The starting design was a 92-residue helical minibinder that rested mainly on its first and fourth helices against its target, a PadR family transcriptional regulator from Burkholderia. Every structure and outcome here comes from computation, and no affinity was measured.

Target sequence: MKRNPSLLLGILIALEDSPYEELATIDLKETLKETSESDYTMSEVLHHIHLLGDRGLVDSSSNRHRLTDAGHDHLEAARQKGRVSL

Starting binder sequence: MNKKKSLKERHKLSKAFEASLKEAVKKVPSKFKSAKEAMNAIKKAMDSRILKEMYQVYSKKDVEDEIRNLLEGMASSNEKARSIVAALRAAQ

Modelled complex:
């Protein structure tokens, strides 16, 4: 399954924007469907969660996924670049 | 198409779904003849009201995928969940 940068970023944003510490995979999938024009599959979402986990940006336990401190830093760095480069 | 629910409502539902699945795991056999038999047994043991609400929000495929995801998350600490996961993977 090919890496989708928009999906990776979308997962991080969905976790940051949630009022809950962690979300189940199905919660993330539905949130992503609402915030993008793409209806990703559960398999695509879970695969990209694992990729973020490999990088330490997301921590997963028992099908619940939370944004790590490194994940927060990643998003803040991305926003700084977006503001400057736009 | 699907009934729209807020994130708060969906989060509450997914939590109830997980709790219902944990109870269902206790009720079902640890061995099955096929992946289809295992999935059907799990769904029949779950709270039918909660499962119906899930189908109103999510596709059948997404609900079944979430069942698999939850069971895989339980497998490290629950022998019955591990056996059910093995049965679900038996599809070649």
């Amino acid at each position: 399954m090919k890496r989708n940068p928009s999906l990776l970023l979308g997962i991080l944003i969905a976790l940051e924007d949630s009022p809950y510490e962690e979300l189940a995979t199905i919660d993330l999938k539905e949130t992503l469907k609402e915030t993008s024009e793409s209806d990703y599959t559960m398999s695509e979402v879970l695969h990209h969660i694992h990729l973020l986990g490999d990088r330490g940006l997301v921590d997963s336990s028992s099908n619940r996924h939370r944004l790590t401190d490194a994940g927060h830093d990643h998003l803040e760095a991305a926003r700084q670049k977006g503001r400057v480069s736009l | 198409m699907n009934k729209k629910k807020s994130l708060k409502e969906r989060h509450k539902l997914s939590k109830a779904f997980e709790a219902s699945l944990k109870e269902a795991v206790k009720k079902v056999p640890s061995k099955f003849k096929s992946a289809k038999e295992a999935m059907n047994a799990i769904k029949k043991a779950m709270d039918s009201r909660i499962l119906k609400e899930m189908y109103q929000v999510y596709s059948k495929k997404d609900v079944e995928d979430e069942i698999r995801n939850l069971l895989e998350g339980m497998a490290s600490s629950n022998e019955k969940a591990r056996s059910i996961v093995a049965a679900l993977r038996a599809a070649q």

On the binder's first helix, L7 and H11 lay against target Y20, R10 formed a salt bridge with target E34, S14 hydrogen-bonded to target D27, and E18 paired with target R64. Loop residue Y58 covered target I26 and E30. On the fourth helix, D62 paired with target K29, D65 leaned on target M42, and E66 and L70 met target N63. This design was the first baseline, the best so far, on which each step was built.

Step 1 changed K to M at position 5, L to T at 7 and Y to R at 58, and the prediction was a binder worse at holding the target. Position 5 stayed off the interface, while T7 still touched target P19 and Y20. R58 gained a salt bridge to target D27 but left E30, a trade that may not have repaid the lost packing.

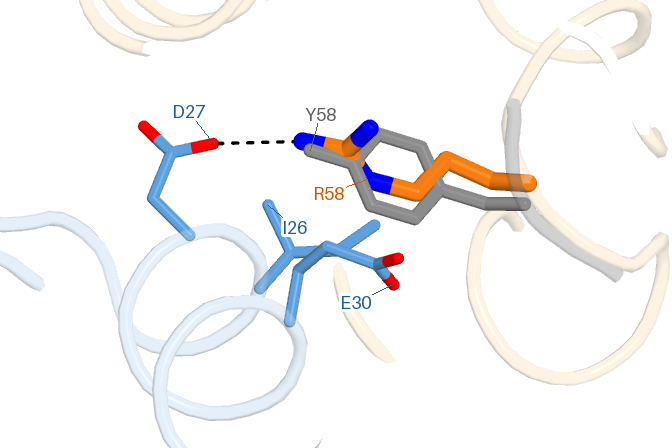
Y to R at position 58 near target I26, D27 and E30, with the old side chain gray, the new one orange and target residues blue. The close-ups each come from a single predicted structure, whose polar contacts are dashed; the description keeps to bonds found in a majority of the models.

With S to V at position 14 and E to R at 66 in step 2, predicted binding strength shrank sharply. Valine has no hydroxyl, and the serine's hydrogen bond to target D27 disappeared. R66 kept a bond to target N63 but lost the glutamate's bond to the I26 backbone and its contact with M42. Either loss could have mattered.

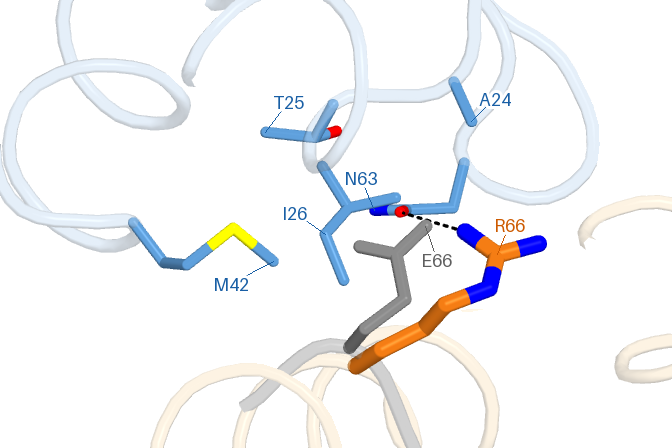
E to R at position 66, with target I26, M42 and N63.

Step 3, V to F at position 63 and E to P at 66: a far worse binder, as modelled. No reliable bound arrangement emerged. Proline tends to disrupt a helix and cannot reproduce the glutamate's hydrogen bonds, while phenylalanine added bulk where valine had only grazed target I26.

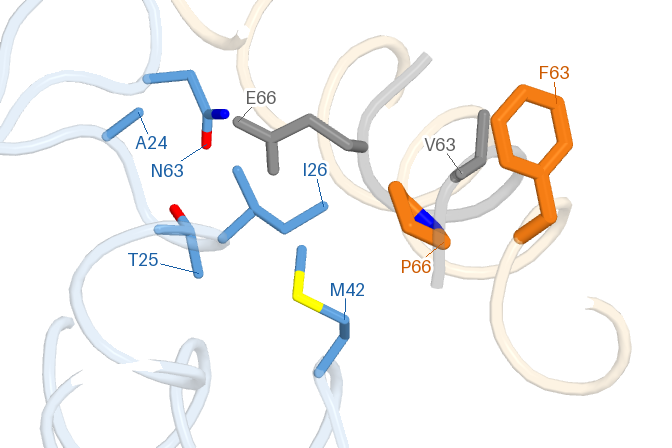
E to P at position 66 and V to F at 63, near target I26, M42 and N63.

According to the prediction, step 4's R to N at position 10 and H to K at 11 made the binder much worse at holding on. The short, neutral N10 lost the salt bridge to target E34 and hardly reached E30. K11 kept target Y20 and added a hydrogen bond to the E22 backbone, so the missing arginine seemed the likelier cause.

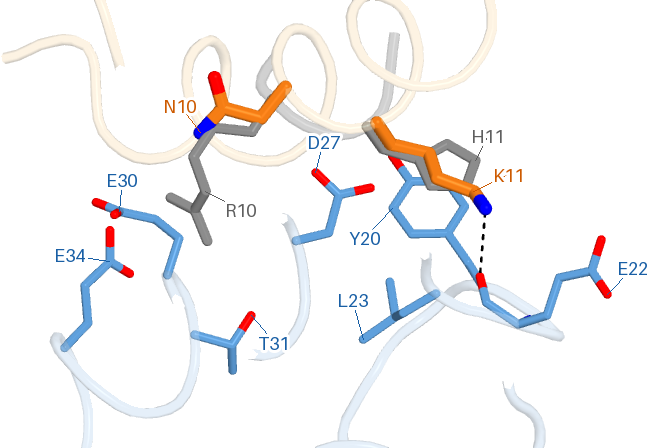
H to K at position 11 and R to N at 10, with target Y20, E22, E30 and E34.

For the step 5 variant, Y to K at position 58 and N to S at 69, expected binding strength fell steeply. The tyrosine had packed against target I26 and E30, and the asparagine had sat loosely by target T25, M42, L46 and N63. The new complex was too uncertain to show what became of either site.

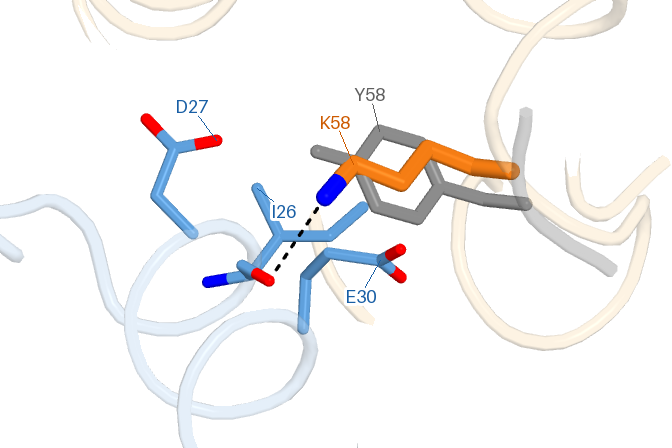
Y to K at position 58, beside target I26, D27 and E30.

Step 6 combined S to Y at position 14, D to V at 62 and N to F at 69, giving a far worse predicted binder with no dependable placement on the target. A large ring replaced the small serine that had bonded to target D27, and valine removed the charge that had paired with target K29. The phenylalanine's part could not be separated from these.

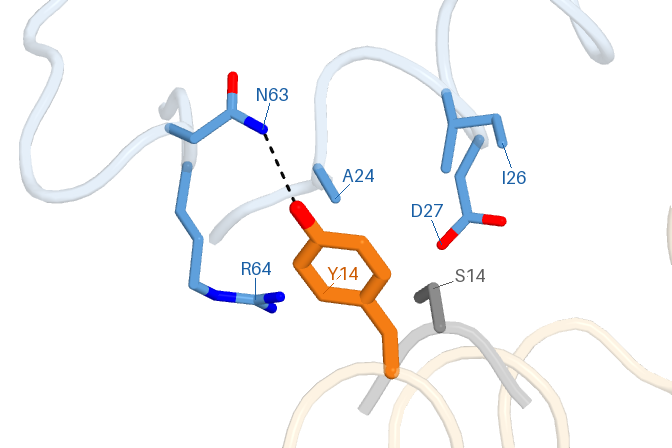
S to Y at position 14, near target I26, D27 and R64.

In step 7, R to L at position 10 and N to Q at 69 were predicted to leave the binder much worse at holding the target. The model could not settle on a complex. Glutamine was a modest change at a loose contact, whereas leucine put an uncharged group where arginine had faced target E30 and E34, plausibly the greater cost.

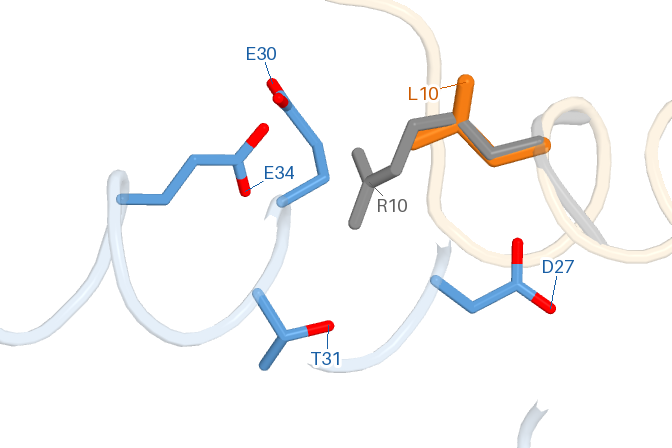
R to L at position 10, with target D27, E30 and E34.

Step 8 tried K to L at position 8 and N to D at 69, and computed binding strength dropped a long way. Yet L8 packed more closely on target Y20, and D69 gained a hydrogen bond to target T25. These contacts did not explain the result, though a charge beside the greasy target M42 and L46 may have been costly.

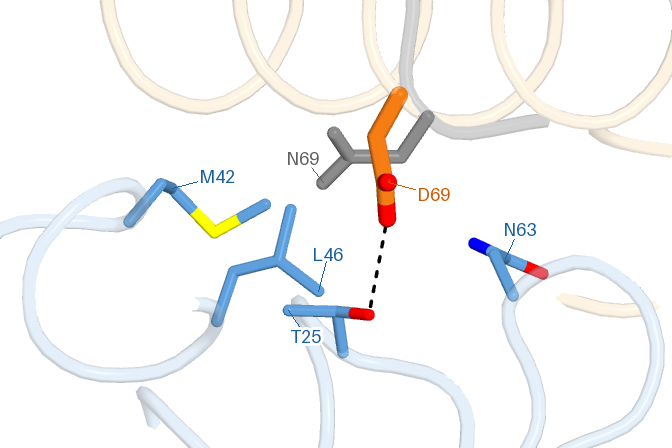
N to D at position 69, among target T25, M42, L46 and N63.

Step 9, R to K at position 10 and Y to L at 58: a far worse binder by prediction, with no trustworthy docking. Lysine kept the positive charge but lacks arginine's reach and broad hydrogen-bonding head, which may matter near target E34. Because the tyrosine over target I26 went too, neither substitution could take the blame alone.

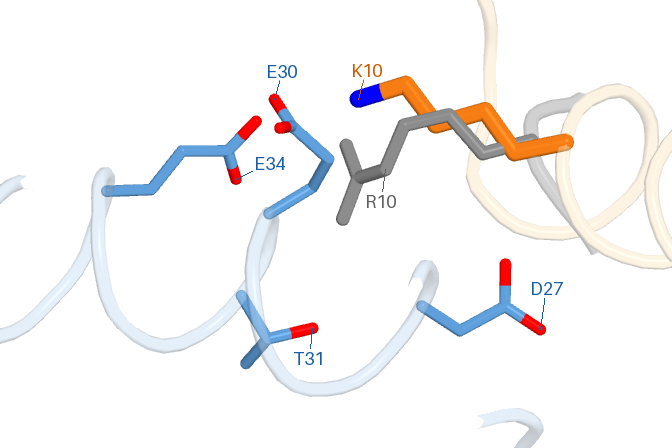
R to K at position 10, near target D27, E30 and E34.

Step 10 brought L to F at position 7, E to H at 18 and L to V at 70, leaving the modelled binder about as good at holding the target. F7 kept target P19 and Y20 and also reached L23. H18 exchanged the salt bridge to target R64 for a hydrogen bond and packing, and V70 stayed on target N63. With no clear gain, the starting design remained the baseline.

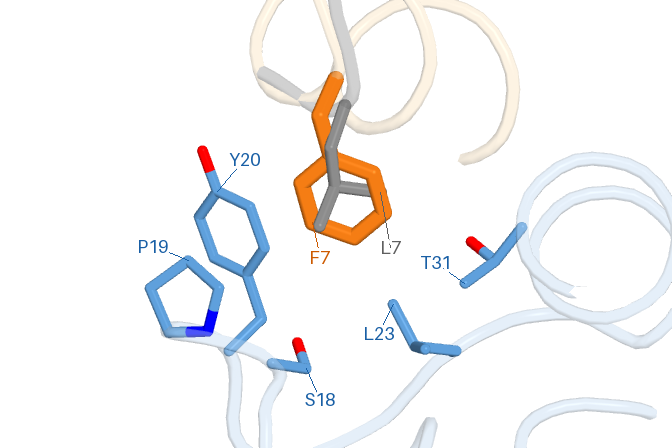
L to F at position 7, with target P19, Y20 and L23.

With R to L at position 10, S to Q at 14 and D to Q at 62 in step 11, predicted binding strength plunged. No convincing complex formed. The replaced residues had been the polar partners of target E34, D27 and K29, respectively, and losing them together probably left too little to orient the binder.

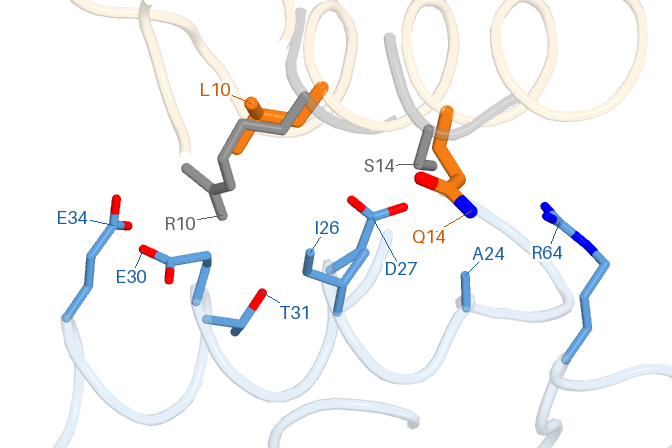
R to L at position 10 and S to Q at 14, near target D27, E30 and E34.

Step 12, K to E at position 52, E to F at 66 and N to I at 69: a worse binder in the model. Position 52 lay away from the target, and I69 packed against target M42 and L46. F66 spread over target A24, I26, M42 and N63 but could not make the glutamate's hydrogen bonds, which may have outweighed the added packing.

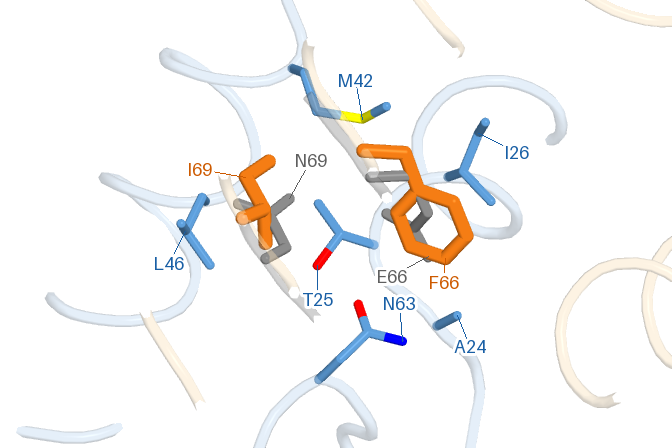
E to F at position 66 and N to I at 69, with target I26, M42, L46 and N63.

According to the prediction, step 13's K to H at position 4 and L to D at 70 made the binder better at holding the target. Leucine had merely rested on target N63, whereas aspartate hydrogen-bonded to it, a natural match for an exposed amide. H4 brushed target E34, and binder R10 and S14 gained hydrogen bonds to target D27 and R64. The pair shared the credit and entered the baseline.

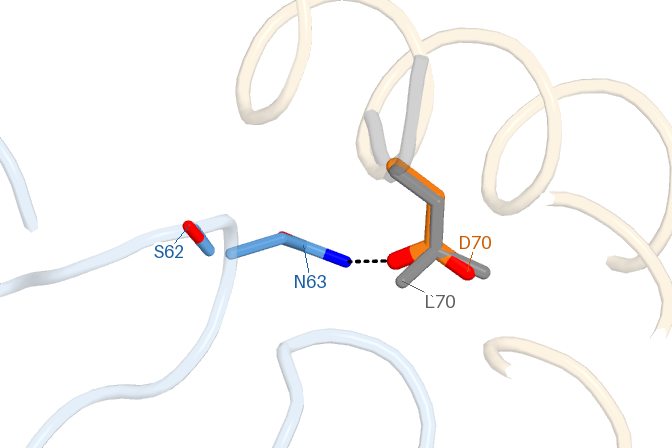
L to D at position 70, beside target S62 and N63.

For step 14, E to W at position 18 and N to L at 69, expected binding strength held roughly steady. L69 settled against target T25, L46 and N63. W18 packed on target R64 without the old salt bridge, although binder E66 now paired with that arginine. Gains and losses may have cancelled, and neither substitution was kept.

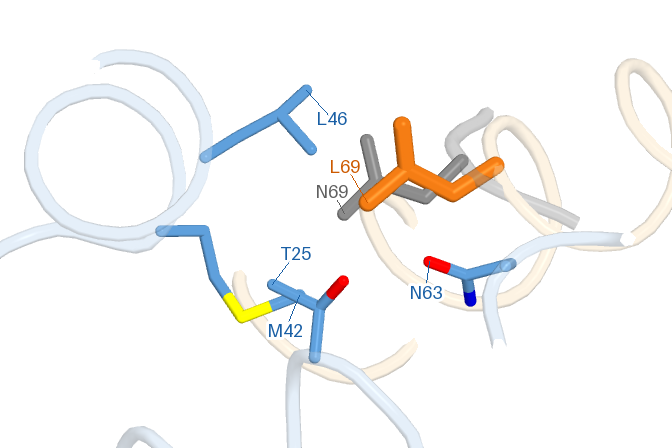
N to L at position 69, among target T25, M42, L46 and N63.

Step 15, H to V at position 11 and Y to I at 58: little change in predicted binding. V11 still lay on target Y20, and I58 covered target I26 and E30 as the tyrosine had. Neither ring appeared essential in this setting, though the contacts did not reveal why isoleucine was tolerated when the earlier leucine variant fared so poorly. The baseline stood.

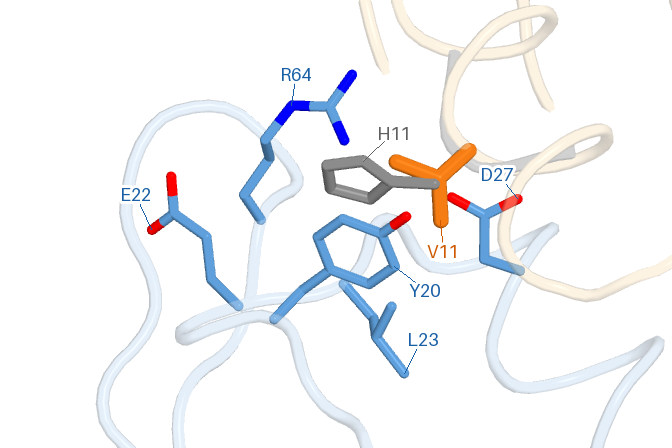
H to V at position 11, near target Y20, E22 and L23.

Step 16 changed K to L at position 5 and N to I at 69, and the binder was predicted to hold the target better. Position 5 only skimmed target E34 before and after. I69 turned the asparagine's loose contact into packing on target T25, L46 and N63, as suits a partly hydrophobic patch. That seemed the likelier source of the gain, though isoleucine was never tested alone. Both substitutions were carried forward.

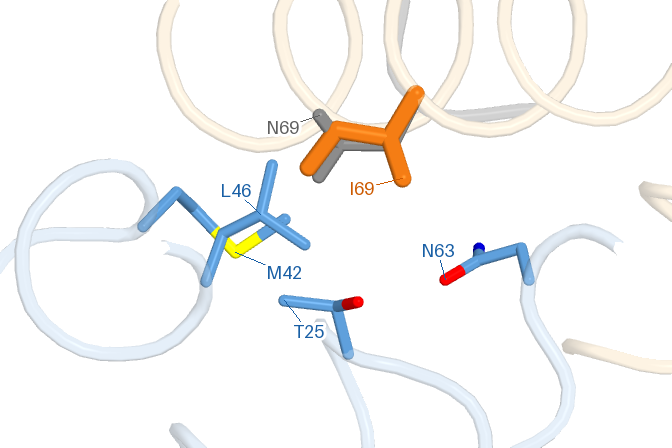
N to I at position 69, with target T25, M42, L46 and N63.

With K to P at position 12, V to L at 25 and A to L at 87 in step 17, computed binding strength grew. None of these binder positions had a lasting target contact before or after. However, binder L7 now reached target L23 and D27, and R10 regained a bond to the D27 backbone, so the first helix may have shifted. All three joined the baseline.

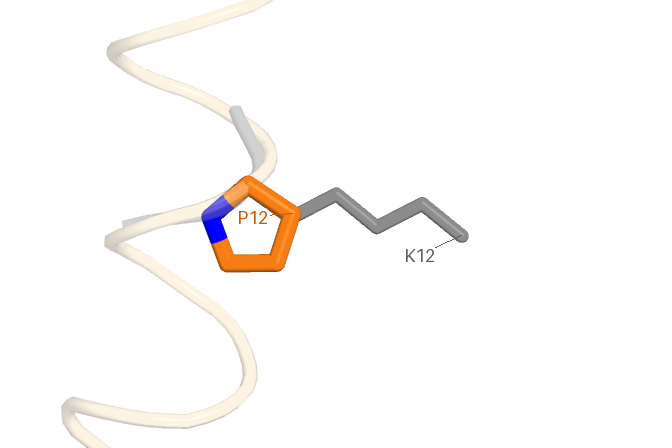
K to P at position 12, with no target residue near enough to draw.

Step 18, H to Q at position 4 and L to W at 7: a far worse predicted binder. Q4 lost the hydrogen bond that H4 had by then formed with target E34. W7 touched target S18 and P19 but gave up Y20, L23 and D27, and binder R10, H11 and K15 lost polar contacts too. Tryptophan may have been too bulky to let the helix seat.

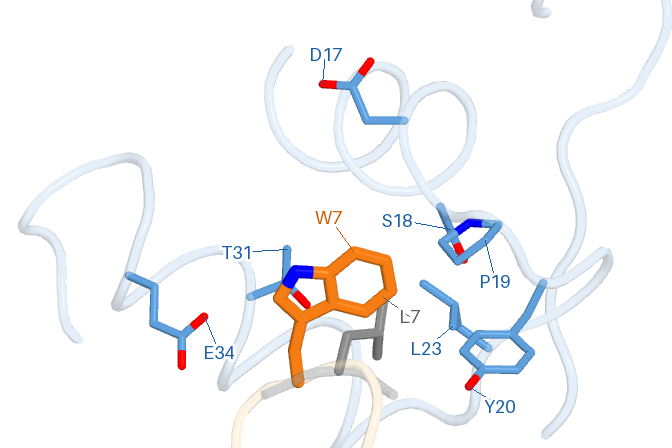
L to W at position 7, near target S18, P19, Y20 and L23.

In step 19, L to F at position 7 and K to R at 15 made the modelled binder worse at holding the target. F7 kept most of the leucine's packing, exchanging target D27 for P19. R15 lost the lysine's salt bridge to target E22 and brought its positive charge close to target R64. Since F7 had been tolerated in step 10, repulsion was a reasonable suspect, though the baseline had changed since then.

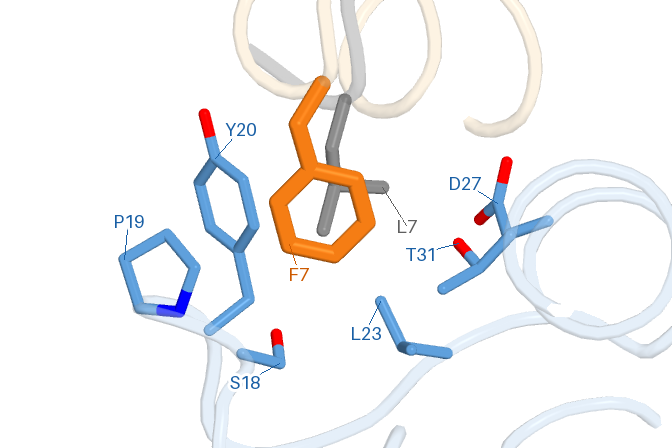
L to F at position 7, with target P19, Y20, L23 and D27.

The best design overall was the one from step 17, carrying H4, L5, P12, L25, I69, D70 and L87. It was predicted to bind far better than the start, with a confidently modelled interface.

Final binder sequence: MNKHLSLKERHPLSKAFEASLKEALKKVPSKFKSAKEAMNAIKKAMDSRILKEMYQVYSKKDVEDEIRIDLEGMASSNEKARSIVALLRAAQ

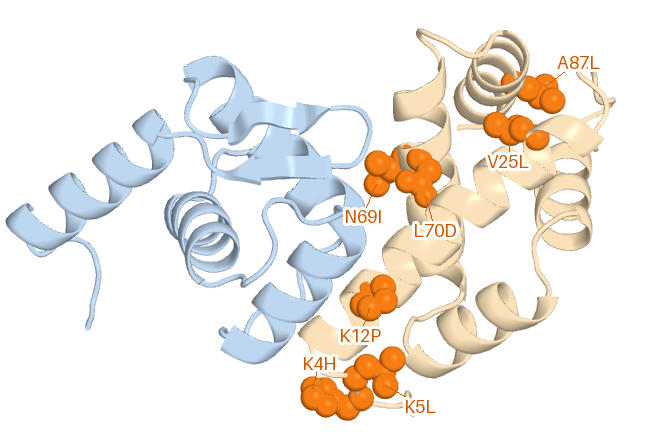
The final complex, with the target pale blue, the binder pale orange and side chains that differ from the start as orange spheres.

Substitutions always came in groups, so the preferences of any one position are inferences. On the first helix, the predictions favored arginine at 10 facing target E30 and E34, a small serine at 14 bonding to target D27, a moderately sized leucine at 7 against target Y20 and L23, and lysine at 15 by target E22. Binder positions 11 and 18 were more forgiving, and 58 accepted tyrosine or isoleucine over target I26.

On the fourth helix, they favored aspartate at 62 for target K29, glutamate at 66 for the target's I26 backbone and N63, isoleucine at 69 against target T25 and L46, and aspartate at 70 bonding to target N63. They argued against replacing R10, S14, D62 or E66, even for extra packing, and against tryptophan at 7, a positive charge at 58 or a negative one at 69.